Client: The residue that catches my eye on this fructose-bisphosphatase from Halobacteria is a loop arginine, with two more on nearby strands. I have an 85-residue minibinder for that site.

Target: MPTRETVSIDAAAEGAAYAKRHFRSDLTVERKSSKTDVVTDIDRATQRRVVSVVRDQFPDDAVVGEEEDERQTVPDEGYVWIIDPIDGTQNYTRGMHDWVTSVAVVEDGDPLSAVNVAPVRSETYRATPNGTRTDGRPVSVSDASDPETFVVAPTLRWTADDGDTVGSLSKLLTERFGEVRRLGSAQLTLSMVASGALDAAVAFDEDPNAWDTVAGAYHVAQAGGTVTDLDGDPWRPHGRGIVASNGRAHDALLDAVNAAME

Starting binder: DEEEEEIEEVLEDLAEAEKFLIKRLMEASDDDDDEDDEDRRKEFREAFDEFDKLNNEVNKDIKKDGSSPDLDEAVKLIKELIELF

The two are predicted to dock like this:
Amino acid sequence: MPTRETVSIDAAAEGAAYAKRHFRSDLTVERKSSKTDVVTDIDRATQRRVVSVVRDQFPDDAVVGEEEDERQTVPDEGYVWIIDPIDGTQNYTRGMHDWVTSVAVVEDGDPLSAVNVAPVRSETYRATPNGTRTDGRPVSVSDASDPETFVVAPTLRWTADDGDTVGSLSKLLTERFGEVRRLGSAQLTLSMVASGALDAAVAFDEDPNAWDTVAGAYHVAQAGGTVTDLDGDPWRPHGRGIVASNGRAHDALLDAVNAAME
Amino acid sequence: DEEEEEIEEVLEDLAEAEKFLIKRLMEASDDDDDEDDEDRRKEFREAFDEFDKLNNEVNKDIKKDGSSPDLDEAVKLIKELIELF
Repeated sequence: MPTRETVSIDAAAEGAAYAKRHFRSDLTVERKSSKTDVVTDIDRATQRRVVSVVRDQFPDDAVVGEEEDERQTVPDEGYVWIIDPIDGTQNYTRGMHDWVTSVAVVEDGDPLSAVNVAPVRSETYRATPNGTRTDGRPVSVSDASDPETFVVAPTLRWTADDGDTVGSLSKLLTERFGEVRRLGSAQLTLSMVASGALDAAVAFDEDPNAWDTVAGAYHVAQAGGTVTDLDGDPWRPHGRGIVASNGRAHDALLDAVNAAME
Repeated sequence: DEEEEEIEEVLEDLAEAEKFLIKRLMEASDDDDDEDDEDRRKEFREAFDEFDKLNNEVNKDIKKDGSSPDLDEAVKLIKELIELF
């Protein structure tokens, strides 16, 4: 009987391969909560494939997923799979490469395995209790210590009502750090903090979805990084925001995000 | 040091094997759901599971002790996986 670690990779690989086969095909795009919050039939089909792999091996495990009728909140107890079939769907629909299939499994709230597969980028990010690996190689967060050299990535979706906060955050990040990047996939962004490609990721979303965050947050933690909510407390699913970094200027990041929200 | 170089080579080979096996899992994904492909995917999943357990043990040992008693087994398993796939 395969482990949940192995099934998480198999499920993520299945979803990523399926989504990649349909990448840059003729898609029907639906709008969700905003004009830029989109979903396609491929998102739904990919989720069904990922969930099928999981349920074939672990039919009693809980599933939290963005699409279909799956749970929207992470139960406190038991084995729970947290799935985003395509994180970065807007990138996907536009033919951009920065999207992932994301699969995490937790036991009683503690992550066991987290896998983000970016199949067009030919990259796989995974973490277990033994650490984070990118394409099979152990990785760690960056060692940059001067905030003025940081590449900081604001992530999660912005809405029309966020304009003042976005303006303030962009100003403060530009003034206090080295560079600001926005990639369009929260999971990929967090995985890139874990690998040291980015120094930090920040989001002021007060109720982020677990499927956008759990896998990448675990990648950062297992790569030696720091992951907190907006209050600086240890990050948990459904908490207020997320701030993930190499840990060497974390308070400065918290200060900037909270100042922007005032 | 020759021992440190051997460990680094095995760790590199383990990383390349993991990357290869994940690529093969993705290549085994298919829309037509052929039952022969399902049997092959199961064999591959079982091989990956055995590989991943050993890979995790080796990495854990090296982090803790700077060496691993399982290096020879890891080399053997990598060779078997390359020949099988």

Consultant: Two binder helices meet those arginines and the target's N-terminal region. All structures and binding verdicts here are computed, with no experiment behind them. Each mutant is compared with the reference, the best design so far.

Client: Binder R45, in helix 2, rests against target P2 and forms a salt bridge with D10. If I drop R45G, do I miss a better binder?

Consultant: No, predicted binding is about the same. Glycine only grazes target T6, while binder L25 gains contact with target A13. The arginine's bridge seems dispensable.

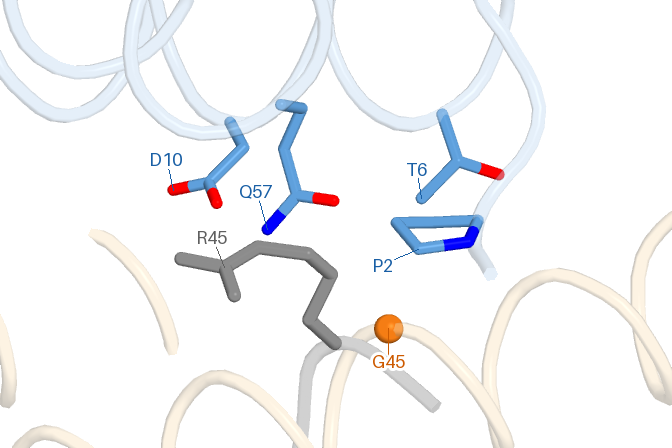
R45G near target P2, T6, D10 and Q57, with the old side chain gray, the new residue orange and the target blue. These views use one predicted model apiece and draw its polar contacts as dashes; the discussion ignores those that don't recur across predictions.

Client: Binder loop residue D30 just brushes target R21. Is D30E tighter or looser?

Consultant: Neither; modelled affinity matches the reference. E30 makes a backbone hydrogen bond with R21, apparently too little to matter.

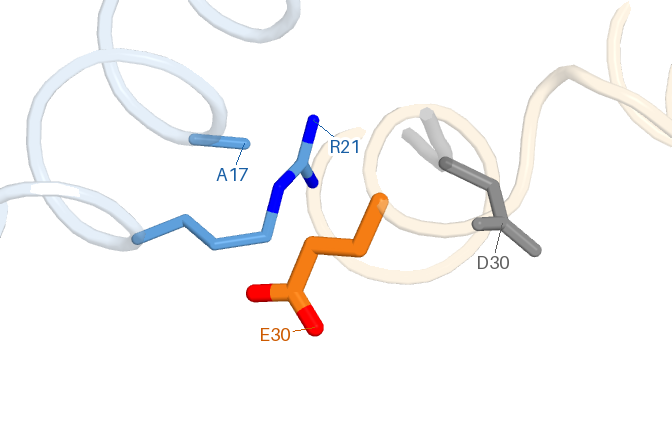
D30E with target A17 and R21.

Client: Binder E16, in helix 1, forms a salt bridge with the loop arginine, target R137. Does E16A improve affinity?

Consultant: No, predicted affinity is steady. Alanine has no lasting target contact, but binder K19 gains a bridge to target D135, which may compensate.

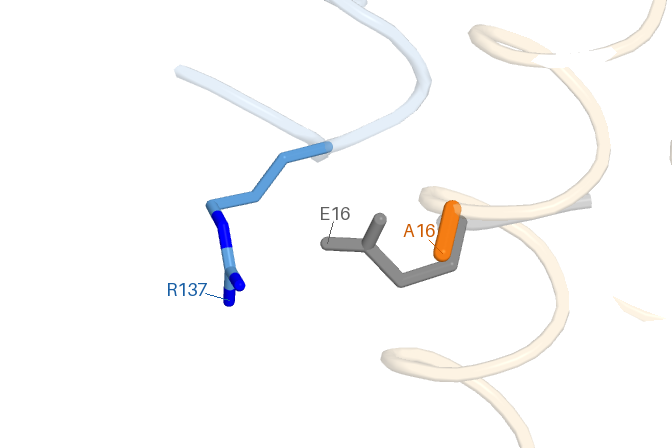
E16A with target R137.

Client: Binder R41, in helix 2, lightly touches target D10 and E14. Which binds more tightly, R41H or the reference?

Consultant: They look equivalent in the predictions. Histidine lies against D10 and hydrogen-bonds to it, perhaps just replacing a weak attraction between opposite charges.

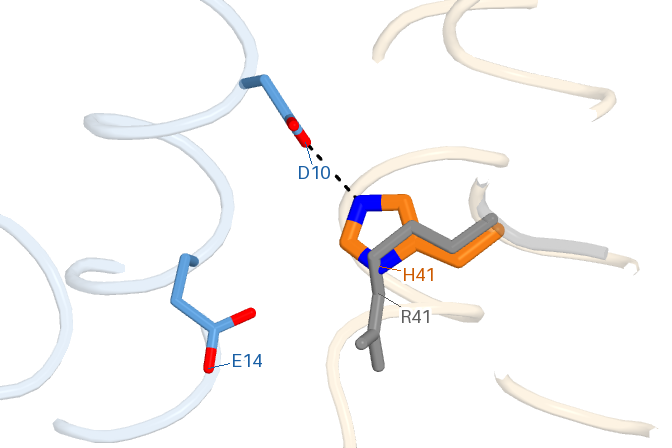
R41H with target D10 and E14.

Client: Binder N55, in helix 2, grazes target R133. Would skipping N55Q cost me a better binder?

Consultant: No, it is expected to bind much the same. Glutamine reaches R133, and binder E18 and D49 settle against target R126 and T3, respectively. But E18 loses its bridge to R133, so the effects may cancel.

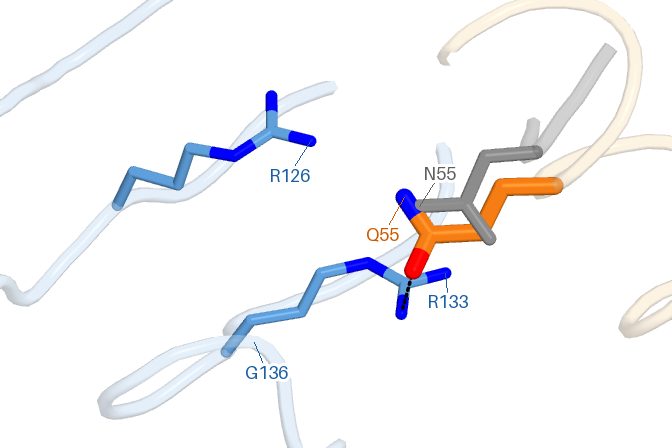
N55Q with target R126, R133 and G136.

Client: Binder E18, in helix 1, bridges target R126 and R133 and sits against G136. Is E18K tighter or looser?

Consultant: Far looser, by prediction, and the binder has no reliable placement. Lysine would put a positive charge between two arginines, probably turning attraction into repulsion.

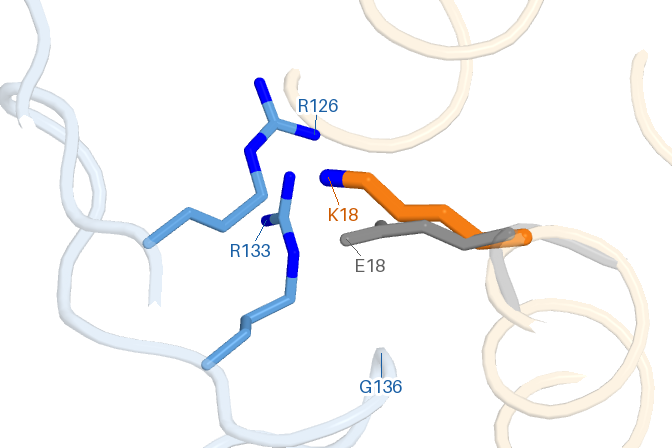
E18K, laid onto the earlier design's pose, with target R126, R133 and G136.

Client: Binder loop residue D31 has no persistent target contact. Does D31F improve affinity?

Consultant: No, computed affinity holds level. Phenylalanine also stays clear of the target. Elsewhere, binder R45 switches its bridge from target D10 to E14, and binder D52 gains a hydrogen bond to target T6. Binder D49 loses its bonds to T6 and the T3 backbone and nears the like-charged D10. The reshuffling brings no evident net gain.

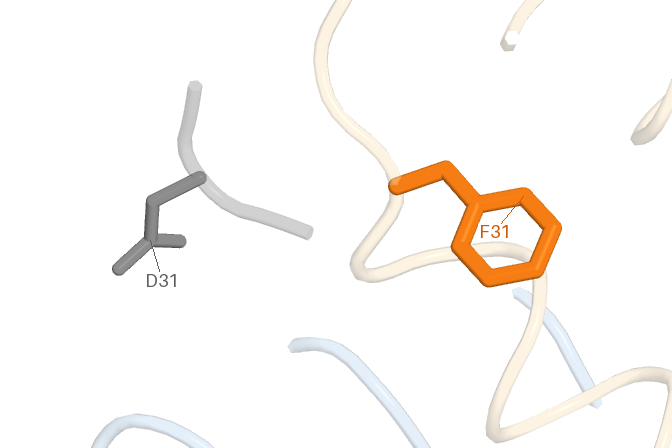
D31F, with the old binder laid onto the new pose and no target residue close enough to draw.

Client: Binder E35, also in the loop, has no regular partner on the target. Which binds more tightly, E35L or the reference?

Consultant: E35L, according to the predictions, so it becomes the reference. Leucine doesn't engage the target either, but contacts appear from binder L25 to target I9, binder R45 to target T6, and binder D49 to target T3. The loop may influence how the helices sit, though the contacts don't explain how.

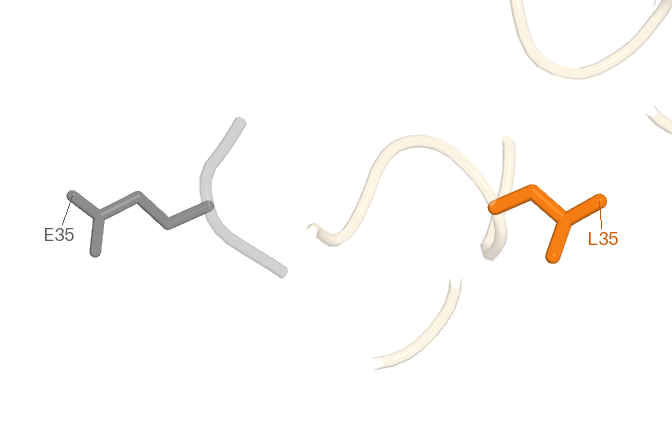
E35L, with the old binder laid onto the new pose and no target residue within drawing range.

Client: Binder R45 now lies against target P2 and T6 and bridges D10. Would I miss a better binder by dropping R45Y?

Consultant: Yes, keep it; predicted binding improves, making E35L+R45Y the reference. Tyrosine contacts target P2, T6, D10 and Q57 and hydrogen-bonds to D10. Binder S29 gains a hydrogen bond to target E14, while binder R41 loses a bridge to it. Since glycine matched arginine earlier, the gain probably comes from the ring covering this surface while keeping a polar link to D10.

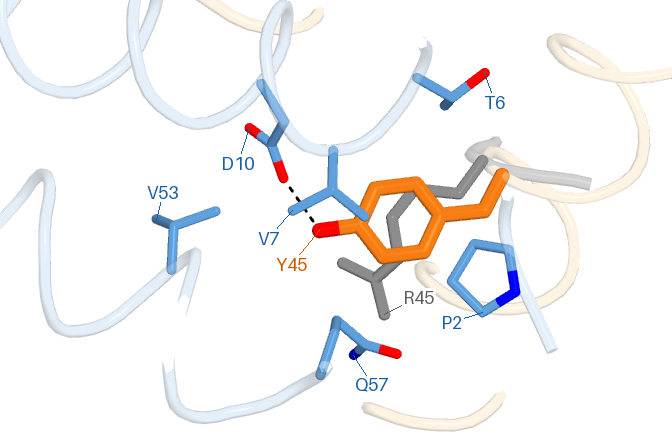
R45Y with target P2, T6, V7, D10, V53 and Q57.

Client: Binder E12, in helix 1, forms a salt bridge with target R137. Is E12D tighter or looser?

Consultant: Neither, as modelled. The shorter acid keeps the bridge, and binder K19 comes against target D135. R137 is presumably flexible enough to meet either length.

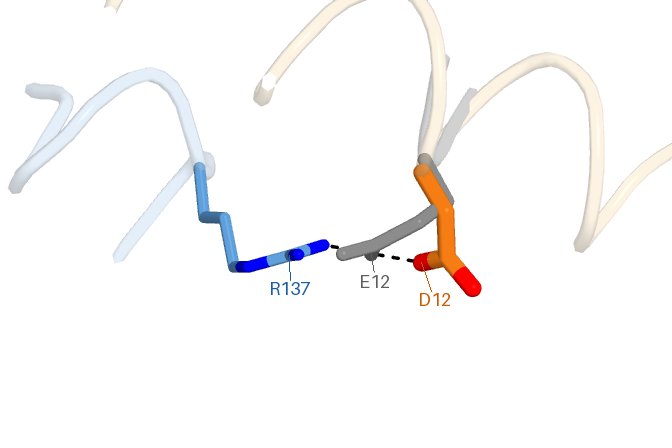
E12D with target R137.

Client: Binder L25, in helix 1, nestles against target I9 and D10. Does L25Y improve affinity?

Consultant: No, predicted affinity drops sharply. Tyrosine keeps the D10 contact but loses I9. The ring is probably too bulky for a spot where leucine fits against the target helix.

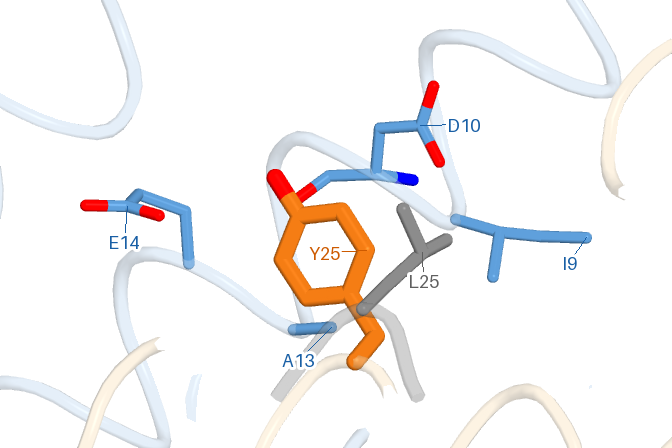
L25Y with target I9, D10, A13 and E14.

Client: Binder S29, in helix 1, touches target E14, hydrogen-bonds to E14 and R21, and has a backbone bond with target R49. Which binds more tightly, S29A or the reference?

Consultant: Neither leads in the predictions. Alanine keeps only the contact with E14. The lost bonds may be worth little because water can satisfy the same groups.

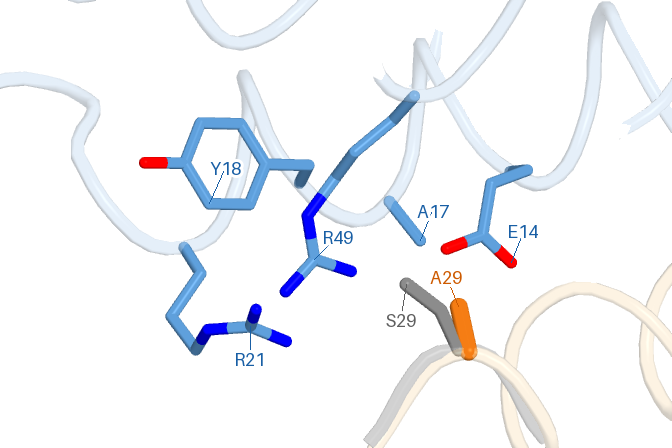
S29A with target E14, A17, Y18, R21 and R49.

Client: Back to binder E12 and its bridge to target R137. If I leave out E12L, do I lose a better binder?

Consultant: No, expected binding is about the same. Leucine merely skims R137, and binder K19 meets target D135. With aspartate and leucine both tolerated, this charge looks optional.

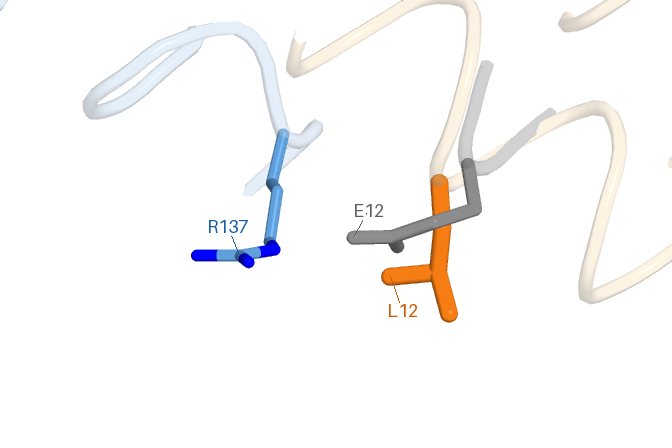
E12L with target R137.

Client: Binder E16 also bridges target R137. Is E16Y tighter or looser?

Consultant: Neither; predicted affinity matches the reference. Tyrosine finds no stable partner, while binder K19 touches and bridges target D135. As with alanine, that may offset the loss, or the original bridge may count for little.

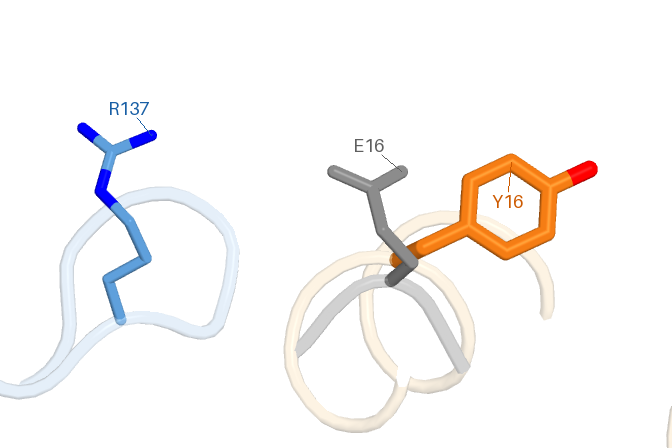
E16Y with target R137.

Client: Binder D49, in helix 2, touches target T3 and hydrogen-bonds to its backbone and to the T3 and T6 side chains. Does D49E improve affinity?

Consultant: No, modelled affinity is unchanged. Glutamate keeps those bonds and adds contact with target P2 and T6, and binder K19 meets target D135. However, binder M26 loses target V117 and binder Y45 loses target Q57. It looks like an even trade.

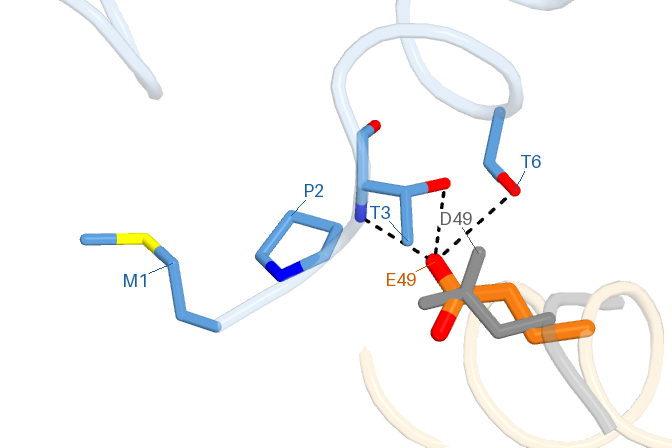
D49E with target M1, P2, T3 and T6.

Client: Binder E18 still bridges target R126 and R133 and lies against G136. Which binds more tightly, E18N or the reference?

Consultant: The reference, by a wide predicted margin. The mutant adopts a different pose, with N18 touching and hydrogen-bonding to target K20. Both a neutral and a positive replacement fare badly, suggesting that the negative charge anchors the binder, although asparagine is also shorter.

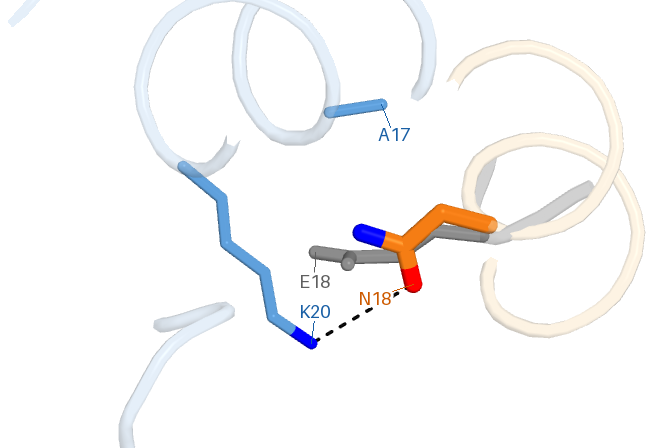
E18N, with the old binder laid onto the new pose, beside target A17 and K20.

Client: Which design comes out best overall?

Consultant: E35L+R45Y, predicted to bind far better than the start, with a confidently modelled interface.

Final binder: DEEEEEIEEVLEDLAEAEKFLIKRLMEASDDDDDLDDEDRRKEFYEAFDEFDKLNNEVNKDIKKDGSSPDLDEAVKLIKELIELF

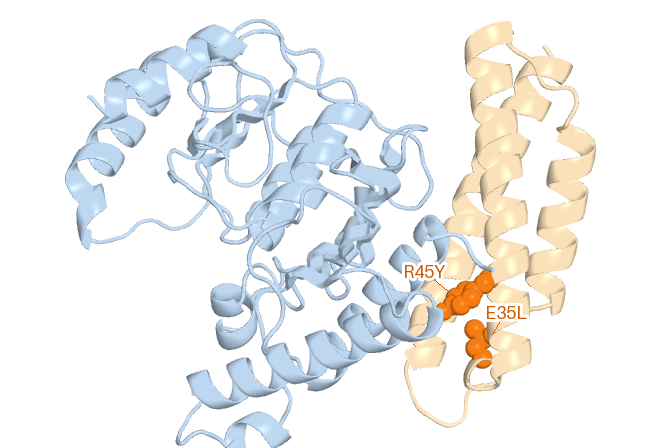
The final complex, with the target pale blue, the binder pale orange and the side chains that differ from the start as orange spheres.

Client: So what does this target want from a binder?

Consultant: The predictions favor glutamate at binder position 18, facing target R126 and R133, and leucine at 25, against target I9. They favor tyrosine at 45, spread over target P2, T6, D10 and Q57, and leucine at loop position 35, whose benefit appears indirect.

Binder I22, M26 and F48 supply further nonpolar contact around target I9, A13 and T6, but no mutant probes them. Either acid at binder 49 can bond to target T3 and T6. The bridges from binder 12 and 16 to target R137 can each be given up singly, as can the hydrogen bonds from binder S29.

The predictions argue against removing or reversing the charge at binder 18, or putting a large ring at 25.